The starting design is a 66-residue helical minibinder that lays its first and third helices against a patch of strands and loops on a NinX family phage protein from Pseudomonas.

Target sequence: MSETVEVNTCDLEGPALNWAVAFAENEQGLNIVKRWRMVALHNALYVPSSDWSQGGPLITKYLIEFAVEHARTICAYLCDENGMNISGCSYGDTHLIAACRAIVTARLGETVNVPAELIK

Starting binder: MSEIAEKVDELFQKALELVATGKLNEDGRYDEFLEEMRAAVEEMREQGIEEAEEYELMYQIALNAR

Structure prediction before any mutation:
């Protein structure tokens, strides 16, 4: 697999966002099922942006706080050990989407190269 | 060849539907899908179908969800 597409981190969603989180976390066994646009770690489906059991530990790890904005827009940001906001807001339609985007922004920056098969 | 790949896709879809119901293996049907998937993927590998590794991963994902 050699083709990637550069995507703004704030636009990541679904499989592309899930992949970006795995990549940012340096997860072992990162795999893609192209036909189904699925991301897996070894043989376990990886969906931190939609599964609280997978995303919740990340919220704890990065000391993420949330603010509810207008119209169901969620802001997420990373905090330091003293509770100070250290990342600025990342936005999403759900807490998990916002949190995952915040993590990817903090670890990989404002853009990320994502495998092309995960984009649509 | 595309027939065997389509069979694995159908079995995977059925497996995912059972996972979604929360009654994964109540009557042994999930295990039947897994065995059919395993056999189909093995056949793909024996025939040298180039996507066989991806279908193996699909089977392993379904197996892990059991």

On binder helix 1, Phe12, Gln13 and Leu16 gather around target Trp36, with Phe12 and Leu16 also reaching target Met38. Binder Asp9 hydrogen-bonds to Trp36 and forms a salt bridge with target Arg35. On helix 3, Glu54, Tyr55, Leu57 and Met58 cover the target stretch from Asn31 to Trp36, while Ile61 and Asn64 extend toward target Ala40 and Asn43.

All structures and effects here are computed, and none has been checked by experiment. Each candidate carries replacements in the binder and is compared with the parent sequence, meaning the best design up to that point.

The first candidate, p.Gln13Arg/p.Gln60Asn, is expected to help and becomes the parent sequence. Arg13 lies against target Trp36 as glutamine did, a reasonable place for a cation beside an aromatic ring. The shorter Asn60 turns a glancing contact with target Asn43 into a fuller one. Binder Leu57 now reaches Asn43 while Ile61 leaves it, and binder Asn64 trades packing there for a hydrogen bond to its backbone. Either replacement could account for the gain.

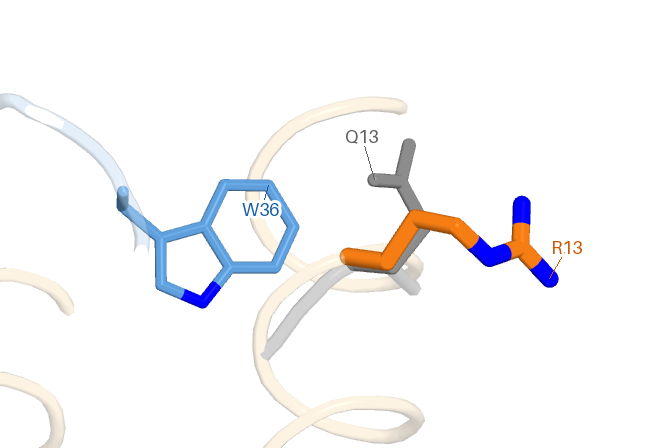
The p.Gln13Arg replacement beside target Trp36, with the old side chain in gray, the new one in orange and target residues in blue. Here and below, any dashes link polar atoms that lie close in one sampled model; a bond that most other predictions lack is treated as absent in the text.

The calculation strongly disfavors p.Arg13Lys/p.Leu57Val/p.Met58Arg. It finds no reliable binding arrangement, so only the old contacts can be read. Binder Leu57 and Met58 both cover target Val33, and shortening one while charging the other plausibly spoils that nonpolar patch.

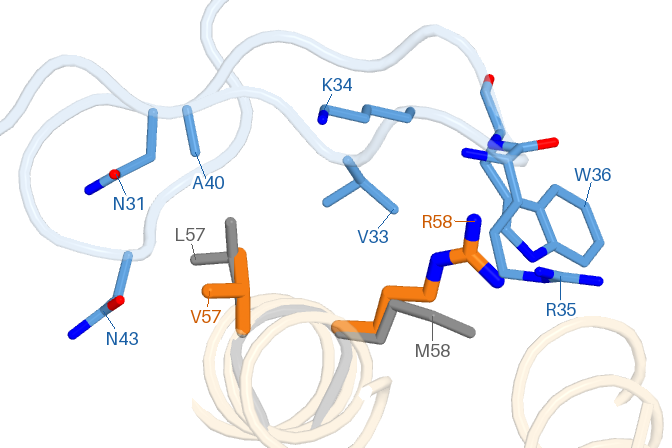
The p.Leu57Val/p.Met58Arg replacements overlaid on the parent's pose, near target Val33, Trp36 and Asn43.

Next, p.Asn60Thr/p.Ile61Asp/p.Asn64Gln is expected to hurt badly, and the binder's placement becomes uncertain. Asp61 puts a carboxylate where isoleucine meets the methyl group of target Ala40, which could be costly. The other replacements alter the binder's contacts with target Asn43 and may share the blame.

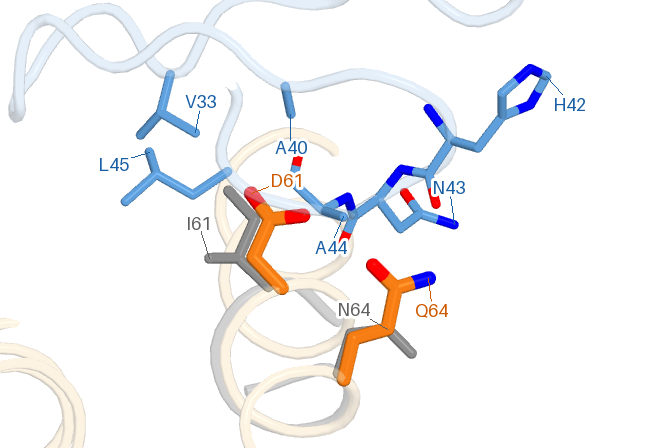
The p.Ile61Asp/p.Asn64Gln replacements overlaid on the parent's pose, near target Ala40 and Asn43.

With p.Asp9Leu/p.Glu46Arg, the candidate is heavily disfavored and has no dependable pose. Leucine can make neither the salt bridge to target Arg35 nor the hydrogen bond to target Trp36. Binder Glu46, on helix 2, has no steady target contact, so position 9 is the likelier cause.

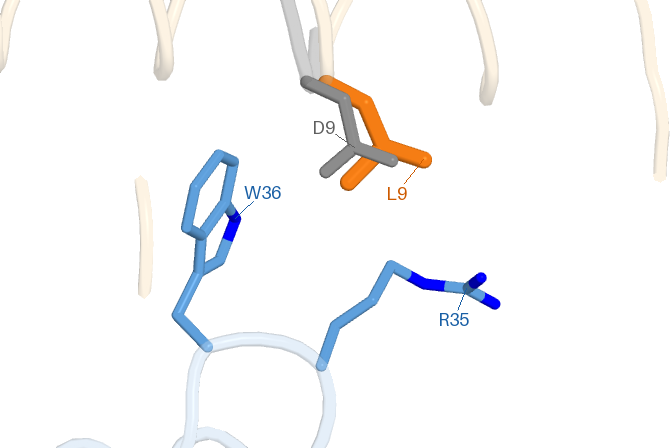
The p.Asp9Leu replacement beside target Arg35 and Trp36.

The pair p.Leu57Asn/p.Ile61Trp is also expected to hurt a great deal, leaving the docking unresolved. Asn57 offers a polar amide where leucine covers target Val33, and Trp61 brings a large ring to the spot facing target Ala40. Lost nonpolar contact and crowding are both plausible.

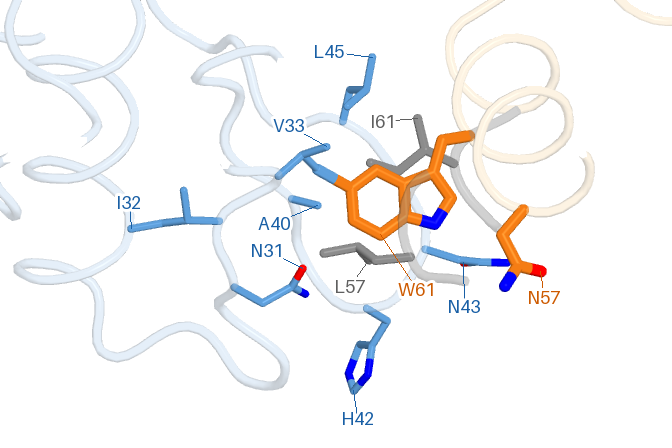
The p.Leu57Asn/p.Ile61Trp replacements among target Asn31, Val33, Ala40 and Asn43.

The calculation disfavors p.Arg13Tyr/p.Asn60His. Binder Tyr13 still rests on target Trp36, and His60 still meets target Asn43. With the partners unchanged, the contacts do not explain why these rings fare worse.

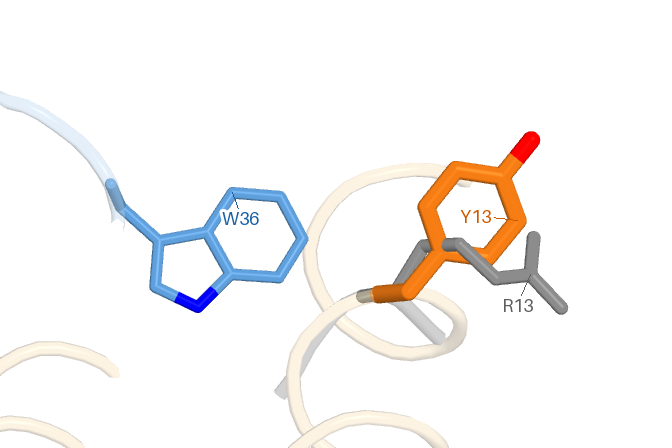
The p.Arg13Tyr replacement beside target Trp36.

For p.Met1Gln/p.Asn60Leu, essentially no change is expected, and the parent sequence stays. Gln1 only brushes target Arg35, where methionine rests against it. Leu60 keeps the contact with target Asn43, which binder Asn64 now leans on and Leu57 leaves. Unless the two effects cancel, position 60 does not need a polar side chain.

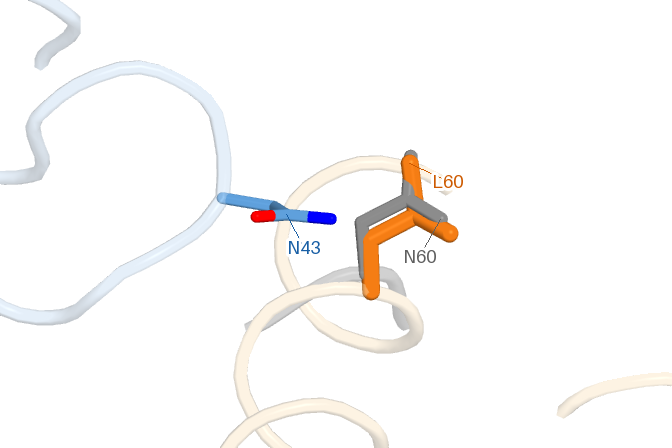
The p.Asn60Leu replacement beside target Asn43.

The candidate p.Arg13Gln/p.Leu57Phe is strongly disfavored, and its pose cannot be trusted. Gln13 merely restores the starting residue, which sat against target Trp36, so suspicion falls on Phe57. Its ring may be too bulky for the space leucine fills between target Asn31, Val33 and Asn43.

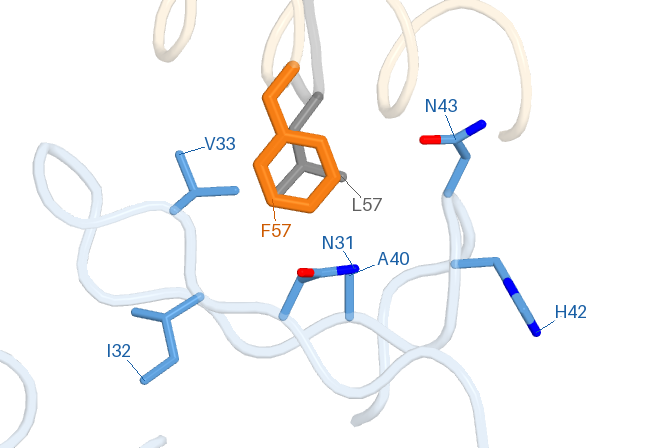
The p.Leu57Phe replacement among target Asn31, Val33 and Asn43.

Combining p.Asp9Trp/p.Glu54Val is expected to hurt severely, with no settled complex emerging. Binder Asp9 has polar contacts with target Arg35 and Trp36, while Glu54 hydrogen-bonds to the backbone of target Lys34 and Arg35. Replacing both carboxylates probably strips this positively charged loop of its partners.

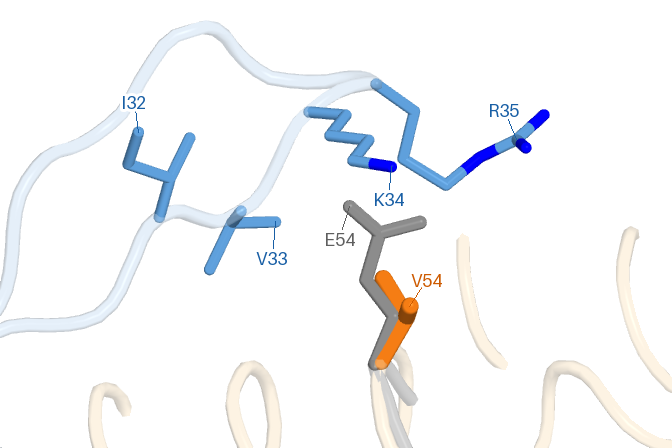
The p.Glu54Val replacement overlaid on the parent's pose, near target Val33, Lys34 and Arg35.

The calculation disfavors p.Phe12Trp/p.Met58Leu by a wide margin. Trp12 keeps the contacts with target Trp36 and Met38, and Leu58 adds Met38 to its partners Val33 and Trp36. Binder Ile61 also reaches Met38, while Leu16 loses it. The contacts give no clear reason for so large a drop, though the bigger ring and branched side chain may fit less well around Trp36.

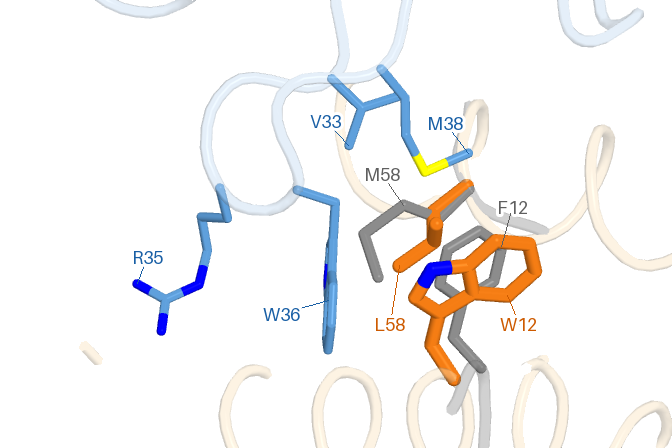
The p.Phe12Trp/p.Met58Leu replacements around target Val33, Trp36 and Met38.

A large penalty is expected from p.Asp9Trp/p.Met58Ile, which yields no credible pose. Trp9 again removes the carboxylate facing target Arg35 and Trp36, and Ile58 substitutes a stiff, branched side chain for the flexible methionine between target Val33 and Trp36. Since Trp9 also appears in an earlier disfavored candidate, this says little about Ile58 alone.

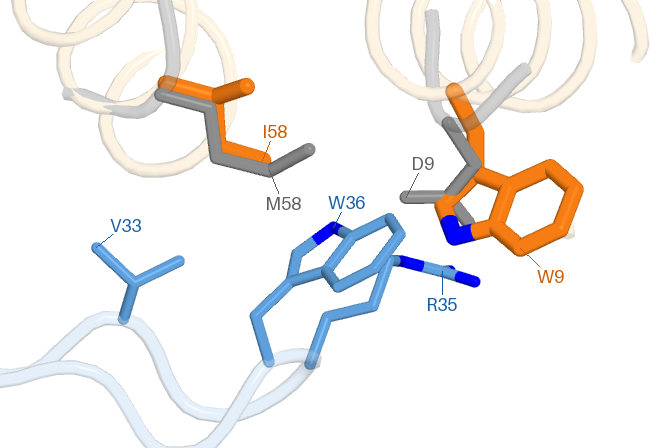
The p.Asp9Trp/p.Met58Ile replacements near target Val33, Arg35 and Trp36.

The calculation favors p.Asp9Asn/p.Glu51Asp/p.Tyr55Phe, and all three replacements enter the parent sequence. Asn9 gives up the salt bridge to target Arg35 but keeps the hydrogen bond to target Trp36 and nestles against it. Phe55 stays against Arg35 without tyrosine's hydrogen bond. Arg35 instead pairs with binder Glu54 and with Asp51, at a loop position that previously made no steady contact.

Farther along, binder Ile61 gains target Asn43 and Leu45, while Leu57 loses Asn43 and Asn64 loses its backbone hydrogen bond. No single replacement can be credited, but the charge at position 9 appears dispensable when Arg35 has other acidic partners.

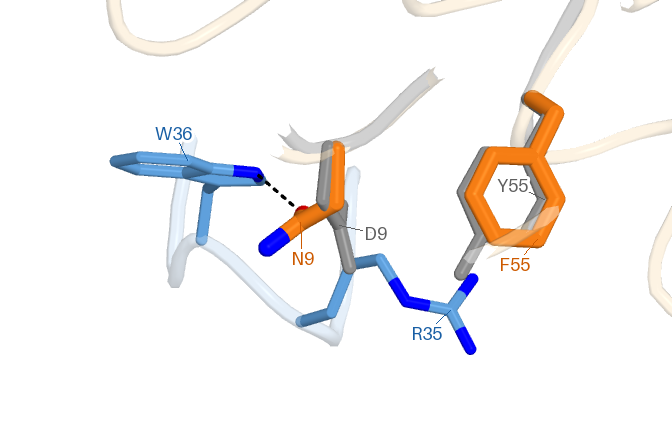
The p.Asp9Asn/p.Tyr55Phe replacements beside target Arg35 and Trp36.

Against this new parent, p.Glu54Asp/p.Asn60Met is expected to hurt greatly, and the binding mode becomes unclear. Asp54 keeps the charge but is one methylene shorter, perhaps too short to reach both the backbone of target Lys34 and the side chain of Arg35. Binder position 60 has already tolerated leucine, making Met60 the weaker suspect.

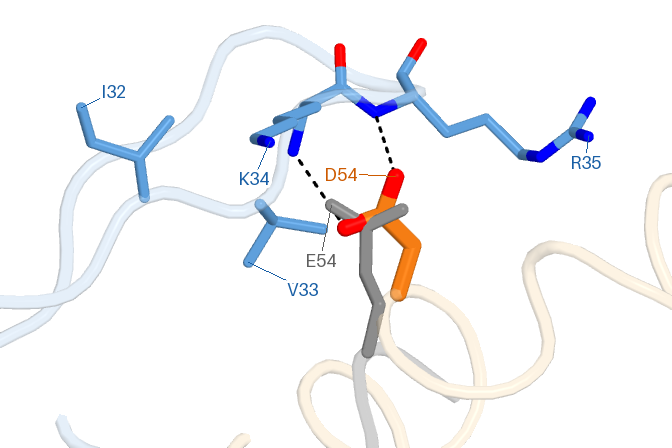
The p.Glu54Asp replacement near target Val33, Lys34 and Arg35.

The triple replacement p.Phe12Tyr/p.Phe55Gln/p.Ile61Val is sharply disfavored and cannot be placed with confidence. It adds a hydroxyl near target Trp36 and Met38, removes the ring against target Arg35, and shortens the side chain reaching target Asn43 and Leu45. Any of these could matter.

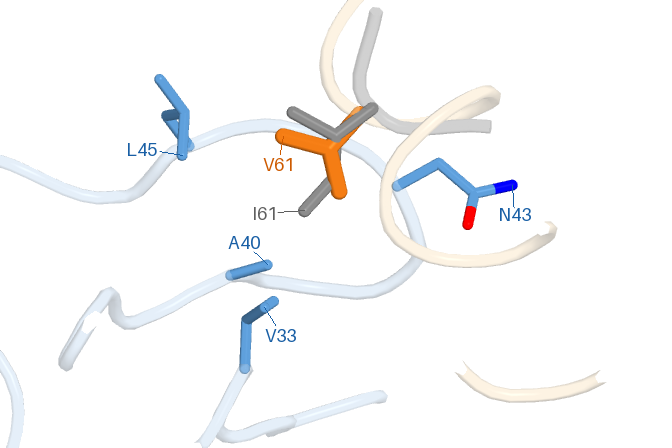
The p.Ile61Val replacement near target Ala40, Asn43 and Leu45.

The calculation comes down heavily against p.Asn9Ser/p.Phe12Asp/p.Phe55Tyr. Ser9 and Tyr55 hydrogen-bond to target Arg35, while Asp12 forms a salt bridge with it and a backbone hydrogen bond with target Trp36. Binder Val19, Ile61 and Asn64 gain contacts too. However, the ring covering target Trp36 and Met38 is gone, binder Arg13 leaves Trp36, Leu16 leaves Met38, and Asp51 loses its salt bridge. The new polar bonds apparently cannot make up for the disrupted hydrophobic cluster.

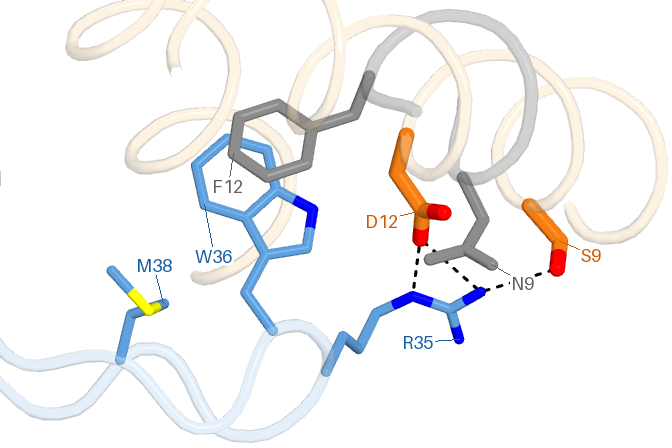
The p.Asn9Ser/p.Phe12Asp replacements near target Arg35, Trp36 and Met38.

With p.Phe12Tyr/p.Ile61Glu, the candidate is expected to suffer badly, and no convincing pose forms. Tyr12 again brings a hydroxyl toward target Trp36 and Met38, and Glu61 puts a charge where isoleucine meets target Asn43 and Leu45. Both acids tried at binder position 61 occur in strongly disfavored candidates, although neither is tested alone.

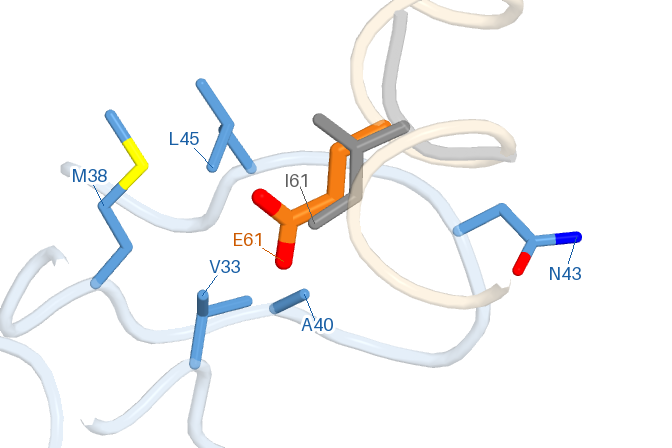
The p.Ile61Glu replacement overlaid on the parent's pose, near target Ala40, Asn43 and Leu45.

The pair p.Thr21Ala/p.Ala65Met is expected to help, and both replacements are carried forward. Binder position 21 has no steady target contact before or after. Met65 reaches target Leu45, which alanine did not, so an extended hydrophobic contact at the end of helix 3 is the likelier explanation. Binder Ile61 releases target Asn43 and Leu45, Leu57 returns to Asn43, and Asn64 swaps packing on that residue for the hydrogen bond to its backbone.

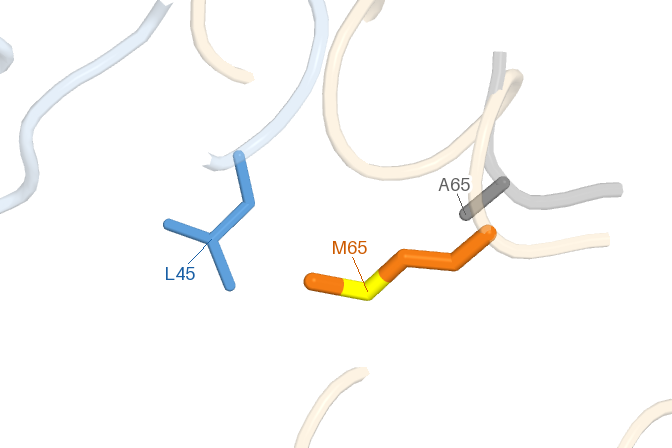
The p.Ala65Met replacement beside target Leu45.

The calculation is indifferent to p.Leu16Met/p.Gln47Glu, so the parent sequence is retained. Met16 keeps the contact with target Met38 but loses the one with Trp36, apparently at little cost. Binder position 47, on helix 2, makes no steady target contact with either side chain.

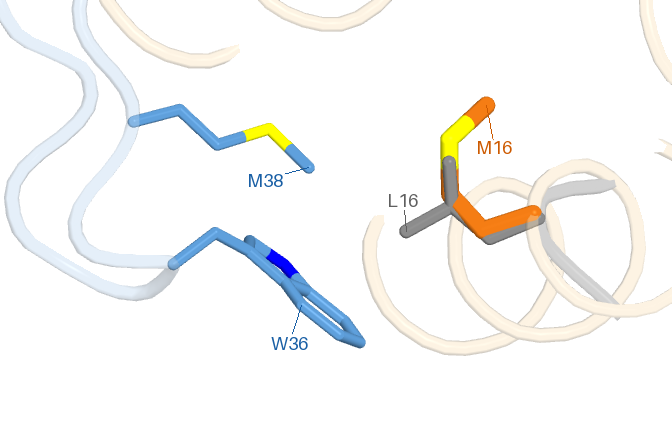
The p.Leu16Met replacement near target Trp36 and Met38.

The related p.Leu16Met/p.Glu56Lys is expected to hurt. Here Met16 loses target Trp36 and only grazes Met38, while binder position 56 has no steady target contact before or after. Because Met16 is tolerated in the preceding candidate, the charge reversal may be acting indirectly, though the contacts do not show how.

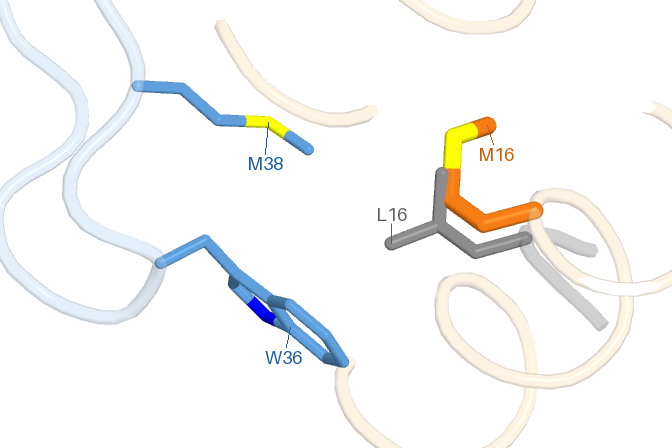
The p.Leu16Met replacement, here accompanying p.Glu56Lys, near target Trp36 and Met38.

The best design overall is therefore p.Asp9Asn/p.Gln13Arg/p.Thr21Ala/p.Glu51Asp/p.Tyr55Phe/p.Gln60Asn/p.Ala65Met. The calculation favors it far above the starting design and is confident in its predicted interface.

Final binder: MSEIAEKVNELFRKALELVAAGKLNEDGRYDEFLEEMRAAVEEMREQGIEDAEEFELMYNIALNMR

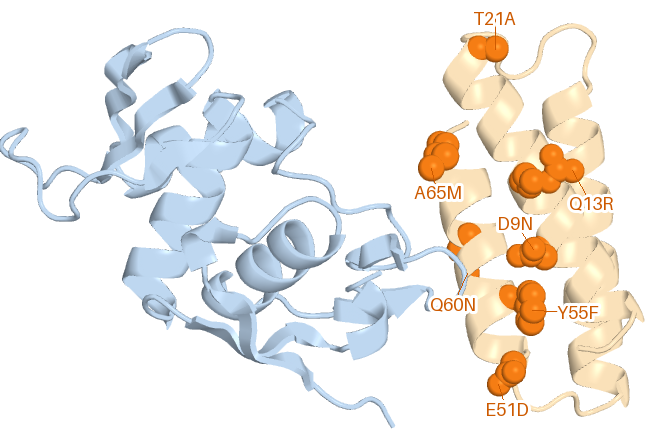
The whole final complex, with the target in pale blue, the binder in pale orange and the side chains that differ from the start as orange spheres.

The predictions favor a binder that encloses target Trp36 and Met38 with well-fitted nonpolar side chains: Phe12 and Leu16 on helix 1, joined at Trp36 by Met58 from helix 3. At the rim, they favor a small hydrogen-bonding residue at position 9 and accept the long Arg13. The target's Lys34 and Arg35 loop is best served by the full reach of binder Glu54, with an aromatic ring at position 55. Binder Asp51 can also pair with Arg35, but that bridge is not a steady feature of the final model.

Along the rest of helix 3, the predictions favor medium-sized aliphatic residues, Leu57 over target Val33 and Ile61 over target Ala40. Binder Asn64 hydrogen-bonds to the backbone of target Asn43, position 60 accepts asparagine or leucine beside it, and Met65 extends to target Leu45.

Because the replacements come in groups, the things to avoid are inferences. The predictions argue against charges at binder positions 12, 58 and 61, larger rings at 12, 57 and 61, bulky hydrophobic residues at 9, and a shorter side chain at 54. Above all, they disfavor trading the hydrophobic cover of target Trp36 and Met38 for extra polar bonds.